Client: How does an antibody grip a surface where aromatic rings sit among charged side chains? That is the problem with this ASCH domain-containing protein from Clostridium.

The target sequence: MEHYMTLFEKPFNLIKSREKIIEVRLNDKKRQLIRIGDLITFYKFPEKEEILTVKVLDKYVFEDFEQLYSNFDFSLFGCEEYTMKRMIDETYAIYTSEQEKVYGALGIKICLI

The starting Fv, numbered sequentially along each chain: VH: QVQLKESGPGLVAPSQSLSITCTVSGFSLSSSFIHWVRQPPGKGLEWLGIIPPNGVADYDSALMSRLSISKDNSKSQVFLKMNSLQSTDTAMYYCASENKSLLITLAYWGQGTLVTVSA VL: DVLMTQTPLSLPVSLGDQASISCRSSQILQYYDGEAYVEWYLQKPGQSPKLLIYKASNRHSGVPDRFSGSGSGTDFTLKISGVEAEDLGVYYCFQASFDPYTFGGGTQLEIK

Structure prediction before any mutation:
């Protein structure tokens, strides 16, 4: 199965350079449909002129983002020099604690194809 | 100059399939993002899905199992197919295109085509 | 999925009044580039929706100055200063920051 998704420039470039191996999202209804072996095409938001296609190698589901980030080296997220506080602060600049409580956190392990 | 026009079957029986064609002009479909939106009579707008330049469509998560969006770049046509129709699928169906230079998602709309699902 | 909660559902006005319509998202729409991809549409009876505002605050070409959009984070507002008869209809907010994309429930602007 193939999926359409968007990425802002920073995470897009980190995947392009192979520095980011795990993409992080809410485990919302759309993300729950992603299966191992699927393809994702990421369009670089907002212009959506540049793309990357990745294969899903694995999925990791956690109750919250802190648990997700605690289980991996931050280099896998492209965040090698980040603290846990910075990881969480940047996550909550997008998602709310209410959404996190309802859906939980999803890590998607990917490789460029 | 940008134009979109929907063409559909009008009346369809329950459990059957819907096919709607969006014919576009004034821009290249091969580099464009096309959205589908519907509106049941007297109700609000519902986003149905998108087809990007590479043709890998995305859909509303509740309708994904019944929807298919495809296109033919050479004919400047985008197709919406919906299976297993119910009376609640009665709606005005619209296609819309993005304006990429201004970063507008639903910049240009067709006039819509009414599809009625009735026994 | 991002829920867009639009209030009020119905907004009766007199011509010349100021109108204010609110749209609240279930997640923060302003992201790395500082932009919220929120759009506002007006649908007049029997017509297709027409774009008014894009990227939360930018008026589309040909839209009168009496329309203004504002907001950030989860709270977005459309204001109409000096409502005219041609402004009557149903207003929708729409978010395109995060797929799948979602509309608000609509606000009917109508005469008292």
């Amino acid at each position: 199965m193939e999926h359409y998704m968007t990425l802002f420039e920073k995470p897009f470039n980190l995947i392009k350079s192979r520095e980011k191996i795990i993409e992080v999202r809410l485990n919302d209804k759309k993300r729950q449909l992603i299966r191992i072996g699927d393809l994702i095409t990421f369009y670089k938001f907002p212009e959506k002129e540049e793309i990357l296609t990745v294969k899903v190698l694995d999925k990791y589901v956690f109750e919250d983002f802190e648990q997700l980030y605690s289980n991996f080296d931050f280099s896998l997220f492209g965040c090698e020099e980040y603290t846990m506080k910075r990881m969480i602060d940047e996550t909550y600049a997008i998602y709310t604690s209410e959404q996190e409580k309802v859906y939980g956190a999803l890590g998607i392990k990917i490789c460029l194809i | 100059q940008v134009q979109l026009k929907e063409s559909g079957p009008g009346l369809v029986a329950p459990s059957q399939s819907l096919s709607i064609t969006c014919t576009v002009s004034g821009f290249s479909l091969s580099s464009s993002f096309i959205h589908w939106v519907r509106q049941p009579p007297g109700k609000g707008l519902e986003w149905l899905g998108i087809i990007p330049p590479n043709g890998v469509a995305d859909y509303d998560s509740a309708l994904m199992s019944r929807l298919s969006i495809s296109k033919d770049n050479s004919k400047s046509q985008v197709f919406l197919k919906m299976n297993s129709l119910q009376s609640t699928d009665t709606a005005m169906y619209y296609c819309a295109s993005e304006n990429k230079s201004l970063l507008i998602t639903l910049a240009y709309w067709g006039q819509g085509t009414l599809v009625t699902v009735s026994a | 999925d991002v829920l867009m909660t639009q209030t009020p559902l119905s907004l009766p006005v007199s011509l010349g009044d100021q109108a204010s319509i609110s749209c609240r998202s279930s997640q923060i729409l302003q992201y790395y580039d500082g932009e919220a991809y929120v759009e506002w549409y007006l649908q007049k009876p029997g017509q297709s929706p027409k774009l008014l505002i894009y990227k939360a605050s930018n008026r589309h070409s040909g839209v009168p100055d009496r329309f203004s959009g504002s907001g950030s984070g989860t709270d977005f507002t459309l204001k109409i200063s000096g409502v005219e008869a041609e402004d009557l209809g149903v207003y929708y907010c729409f978010q395109a920051s995060f797929d799948p994309y979602t509309f608000g429930g609509g606000t009917q602007l109508e005469i008292k």

Consultant: It has to cover the rings while accommodating the charges. Initially, heavy-chain loops cover target Y4 and Y43, light-chain loops meet target F8, F45 and I94, and acidic antibody residues pair with target K30, R31 and K48. All structures and binding effects here are computed, not measured.

Client: Does light-chain I28L help or hurt?

Consultant: Neither, by prediction. In CDR-L1, isoleucine touches target A93 and I94, with a backbone hydrogen bond to the latter. Leucine keeps only A93, but neighboring tyrosines gain contacts on that helix, perhaps compensating. The starting design remains the parent, the one we build on.

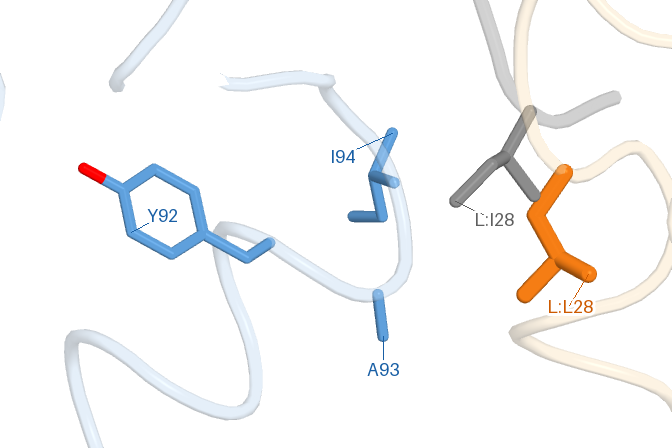
Light-chain I28L, with the old side chain gray, the new one orange, and target Y92, A93 and I94 blue. The close-ups each come from a single predicted structure, whose polar contacts are dashed; a bond that most other predictions lack is treated as absent in the text.

Client: Real talk, is combining heavy-chain P52W with light-chain Y31L and F98G bad news for binding?

Consultant: Yes, predicted binding suffers badly. In CDR-H2, tryptophan keeps target Y43 but trades Y4 for K48. Light-chain L31 holds target F8 while exchanging I94 for F45, and glycine in CDR-L3 loses I94 too. Disrupted packing seems likely, though no single mutation can be blamed. The parent stays.

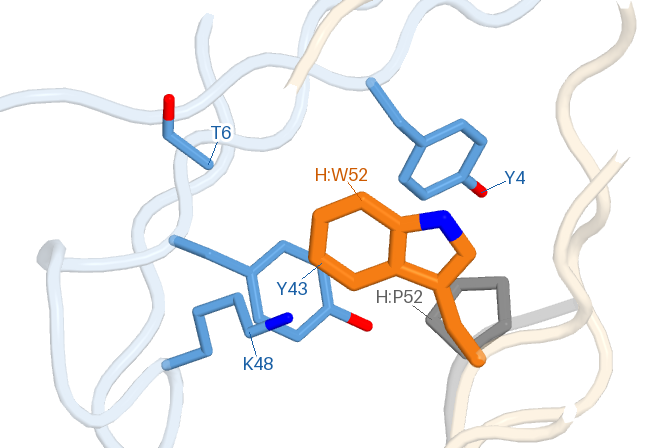
Heavy-chain P52W with target Y4, T6, Y43 and K48.

Client: Will the target be bound less tightly after light-chain D33L?

Consultant: No, more tightly, the prediction says, and this becomes the parent. The CDR-L1 aspartate only grazes target F8 and P46, and leucine makes no lasting contact, so contacts don't explain the gain. Removing a charge from the rim may lower the cost of shedding water.

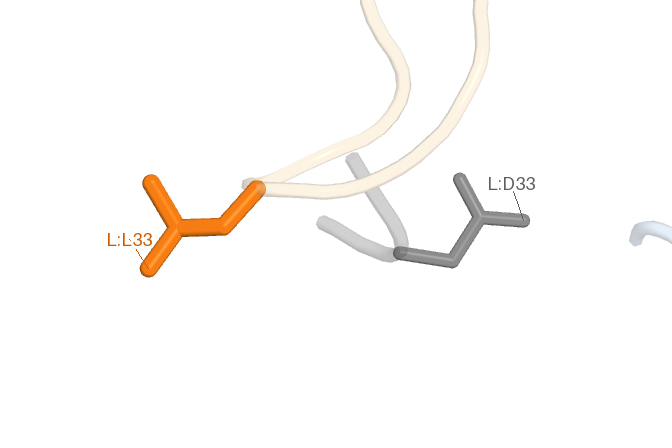
Light-chain D33L, with the old binder overlaid on the new pose and no target residue near enough to draw.

Client: Do light-chain Q27L and F98L help or hurt?

Consultant: Neither, as modelled, so both are dropped. In CDR-L1, glutamine touches target Y95 and hydrogen-bonds to Q99, whereas leucine rests on T96. Light-chain position 98 goes from covering target F8 and I94 to brushing F8. New heavy-chain contacts with target K30 may offset those losses.

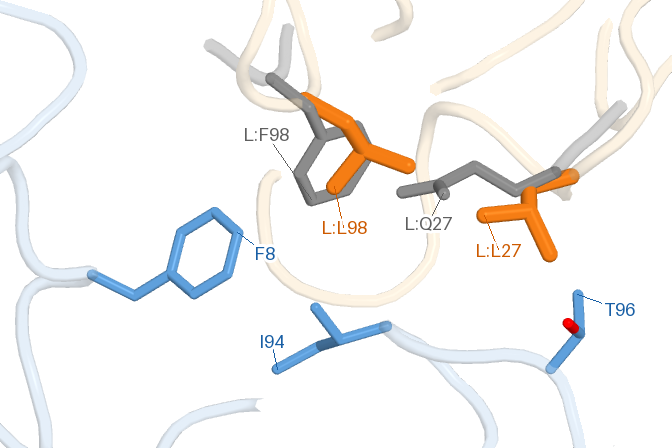
Light-chain Q27L and F98L with target F8, I94 and T96, the old binder overlaid on the new pose.

Client: Are light-chain F98I and P100W bad news for binding?

Consultant: No, good news: predicted binding rises, and both carry forward. Light-chain I98 keeps target F8, swaps I94 for F45, and hydrogen-bonds through its backbone to T6. Where proline touches target K30, tryptophan reaches L26, D28 and Y95. CDR-L3 seems to fit more broadly, but the credit belongs to the pair.

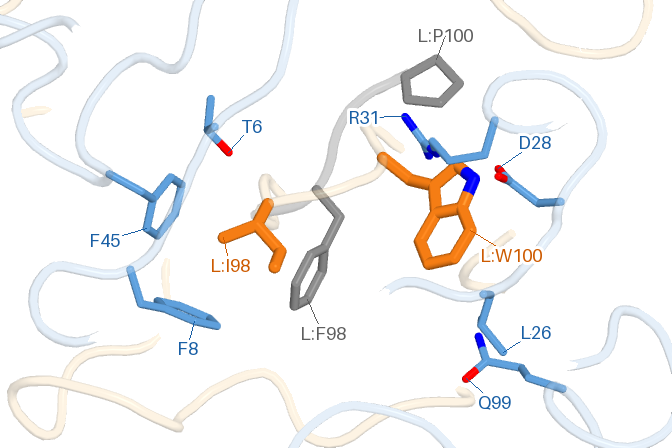
Light-chain F98I and P100W among target T6, F8, L26, D28 and F45.

Client: Will the target be held less tightly after light-chain S97T?

Consultant: No, about equally tightly in the model. This CDR-L3 serine skims target T6 and F45, and threonine skims only F45, so the extra methyl apparently finds little to cover. We keep the parent.

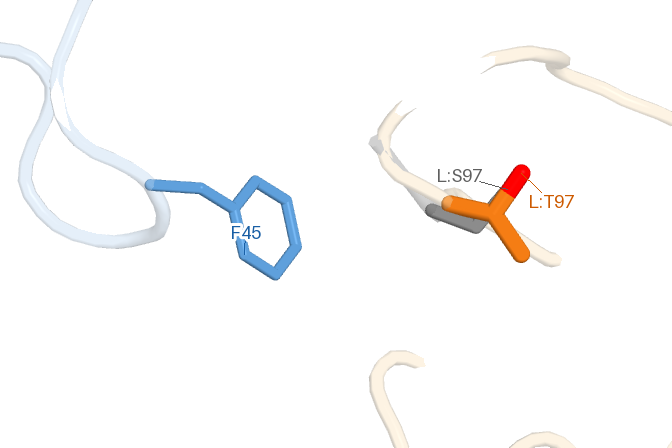
Light-chain S97T beside target F45.

Client: Do heavy-chain D58L and Y59T, with light-chain Y32E, help or hurt?

Consultant: They hurt predicted binding and are left behind. In CDR-H2, leucine keeps target Y4 but cannot form the salt bridge to K30, and threonine loses a backbone hydrogen bond to that lysine. Light-chain position 32 leaves target F8, E9 and K10, placing its new negative charge near E90. Lost attraction and added repulsion could both contribute.

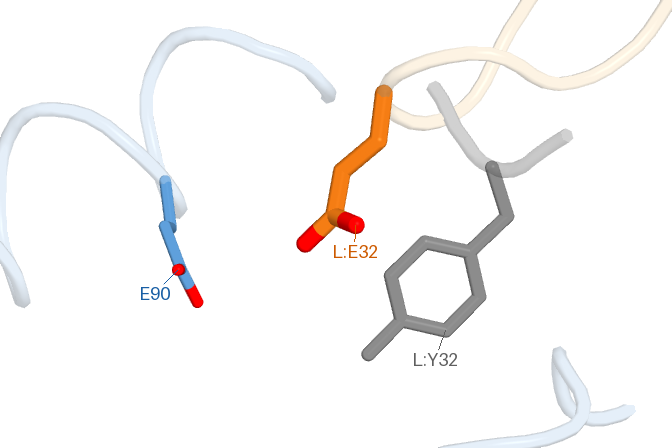
Light-chain Y32E with target E90, the old binder overlaid on the new pose.

Client: Is light-chain I98L bad news for binding?

Consultant: No, the prediction is neutral, and isoleucine stays. Leucine also covers target F8 and F45. Its backbone bond to target T6 disappears, but light-chain D99 picks up hydrogen bonds there. Either aliphatic shape seems to suit these rings.

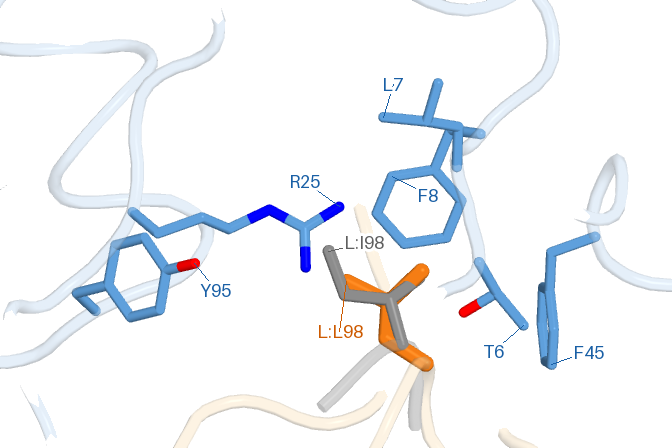
Light-chain I98L among target T6, F8, F45 and Y95.

Client: Will light-chain L33I loosen the grip?

Consultant: No, the expected grip is about the same, so the parent stands. Leucine just brushes target P46, and isoleucine has no stable partner. That fits the idea that losing aspartate matters more than the replacement's shape.

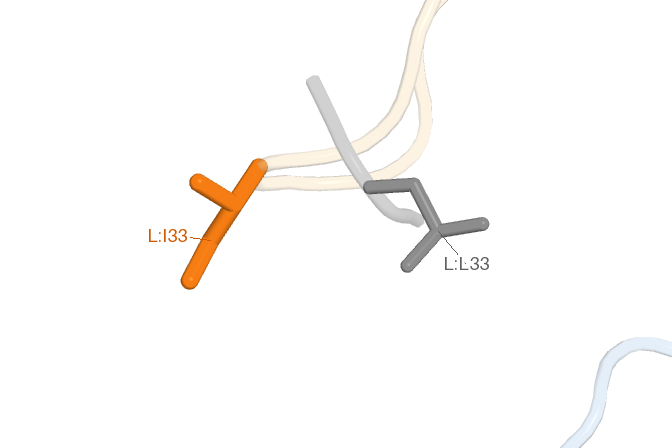
Light-chain L33I, with the old binder overlaid on the new pose and no target residue within drawing range.

Client: Does heavy-chain V56I help or hurt?

Consultant: Neither, computationally. Both side chains lie against target E2 and H3, so the extra carbon in CDR-H2 reaches no new partner. Valine stays.

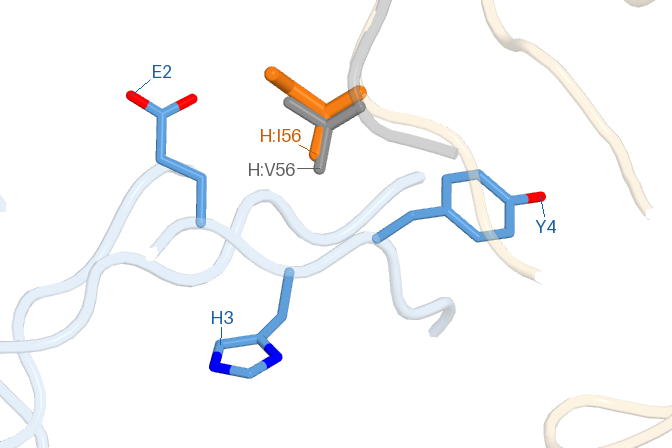
Heavy-chain V56I beside target E2, H3 and Y4.

Client: Real talk, is light-chain Y31N bad news?

Consultant: Yes, modelled binding suffers, so tyrosine stays. Asparagine still touches target F8, as tyrosine does, but neighboring light-chain Y32 loses that contact. A polar amide is plausibly a poorer companion for the phenyl ring.

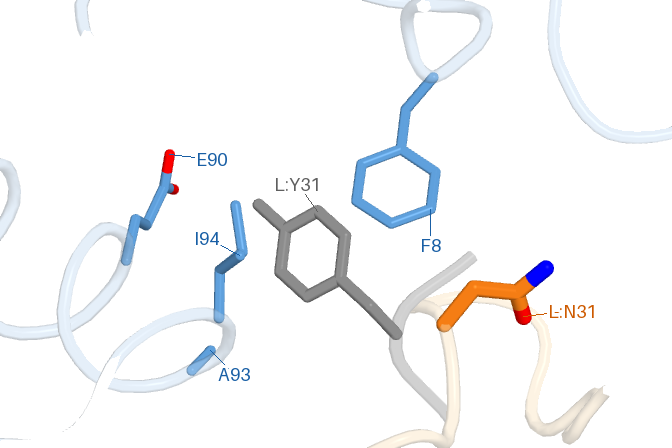
Light-chain Y31N with target F8, E90, A93 and I94.

Client: Will the target be bound less tightly after heavy-chain N54G and D58Q plus light-chain Y31V?

Consultant: Yes, less tightly by prediction, and none is kept. In CDR-H2, glycine retains the backbone hydrogen bond to target Y43 but loses the side-chain one. Glutamine bonds to target Y4's backbone, yet replaces the K30 salt bridge with a hydrogen bond. Valine loses target F8. Any of these losses could matter.

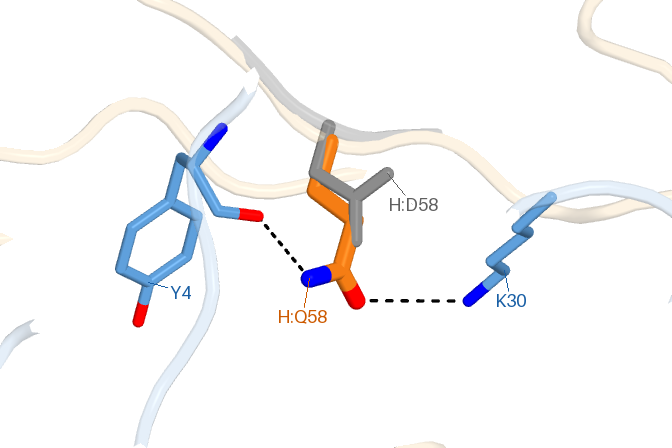
Heavy-chain D58Q with target Y4 and K30.

Client: Does heavy-chain K100Q, with light-chain Y32F and S97T, help or hurt?

Consultant: The set helps predicted binding and becomes the parent. Without its hydroxyl, light-chain residue 32 moves from target F8, E9 and K10 onto the helix at E90 and A93. In CDR-H3, glutamine, like lysine, only grazes target E47 and K48. Threonine still skims target F45 and is neutral alone, which points toward the other two mutations without separating them.

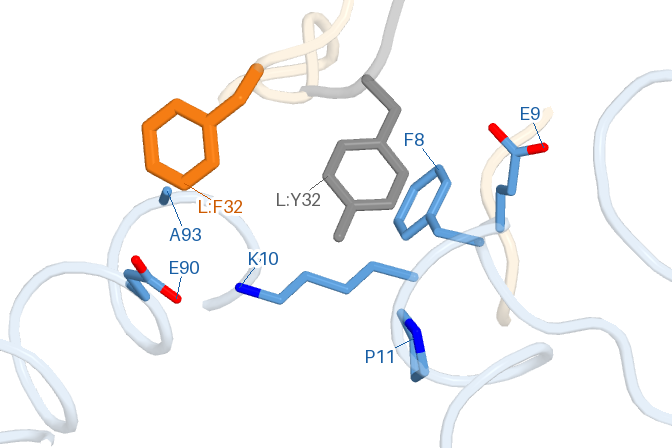
Light-chain Y32F with target F8, E9, K10, E90 and A93.

Client: Are light-chain Q30L, F32Y and I98Y bad news for binding?

Consultant: Yes, computed binding falls, and the parent stays. Light-chain position 30 brushes target A93 either way, but the restored Y32 loses target E90 and A93. Light-chain Y98 gives up target T6, F8 and F45 for I94. Either tyrosine may fit poorly, though this design cannot say which.

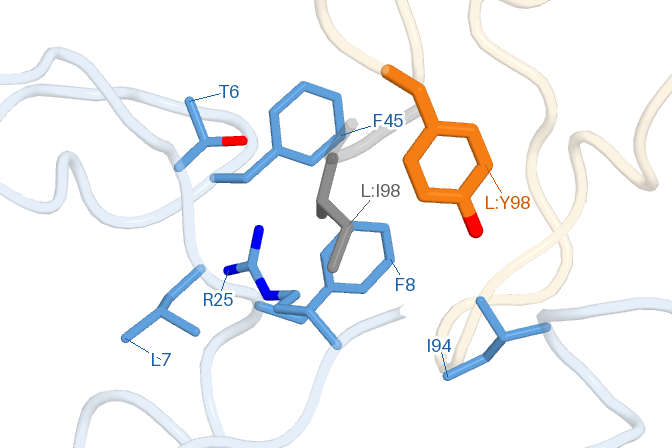
Light-chain I98Y among target T6, F8, F45 and I94.

Client: Will the target be bound less tightly after heavy-chain P52A with light-chain Y31A and H60A?

Consultant: No, about as tightly in the prediction, so the parent is retained. Heavy-chain A52 preserves proline's contacts with target Y4 and Y43. Light-chain A31 keeps target F8 but loses I94, suggesting a ring is not essential there. Light-chain position 60, in CDR-L2, has no lasting target contact in either form.

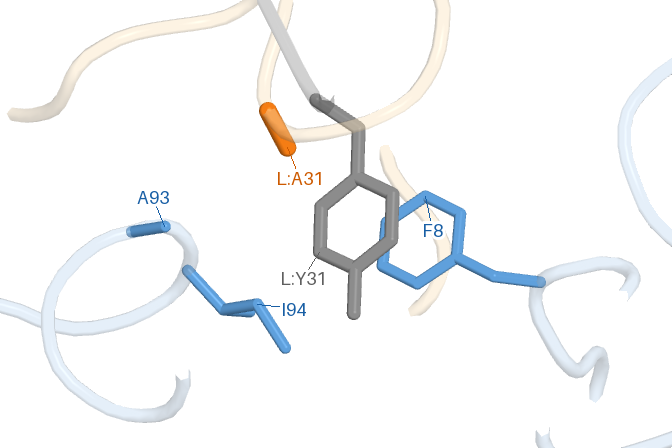
Light-chain Y31A with target F8, A93 and I94.

Client: Which design comes out best overall?

Consultant: The one carrying heavy-chain K100Q and light-chain Y32F, D33L, S97T, F98I and P100W. It is predicted to bind far better than the start, with a confidently modelled interface.

Its sequence: VH: QVQLKESGPGLVAPSQSLSITCTVSGFSLSSSFIHWVRQPPGKGLEWLGIIPPNGVADYDSALMSRLSISKDNSKSQVFLKMNSLQSTDTAMYYCASENQSLLITLAYWGQGTLVTVSA VL: DVLMTQTPLSLPVSLGDQASISCRSSQILQYFLGEAYVEWYLQKPGQSPKLLIYKASNRHSGVPDRFSGSGSGTDFTLKISGVEAEDLGVYYCFQATIDWYTFGGGTQLEIK

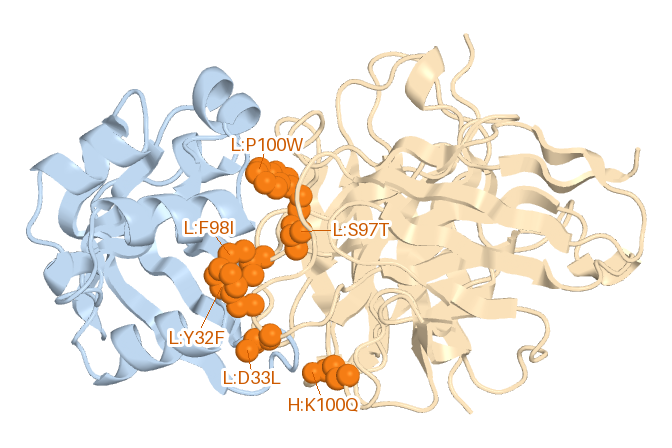
The whole final complex, with the target pale blue, the binder pale orange, and side chains that differ from the start as orange spheres.

Client: So what does this target want from a binder?

Consultant: The predictions favor nonpolar packing flanked by well-placed acids. On the light chain, that means isoleucine or leucine at 98 against target F8 and F45, together with tryptophan at 100 against target L26 and D28. Between them, light-chain D99 pairs with target R25 and R31, though no mutation tests it. In CDR-L1, they favor tyrosine at 31, with alanine apparently tolerated, and an aliphatic residue over aspartate at 33. Light-chain F32 against target E90 and A93 has support only from combined mutations.

On the heavy chain, they favor a compact residue at 52 against target Y4 and Y43, asparagine at 54 bonding to target Y43, and aspartate at 58 facing target K30, again judging from combinations. Heavy-chain F33 and E98, both untested, hold target K48.

The clearest thing to avoid is asparagine at light-chain 31, which weakens predicted binding by itself. More tentatively, avoid bulk at heavy-chain 52, losing the charge at heavy-chain 58, an acid at light-chain 32, and glycine or tyrosine at light-chain 98.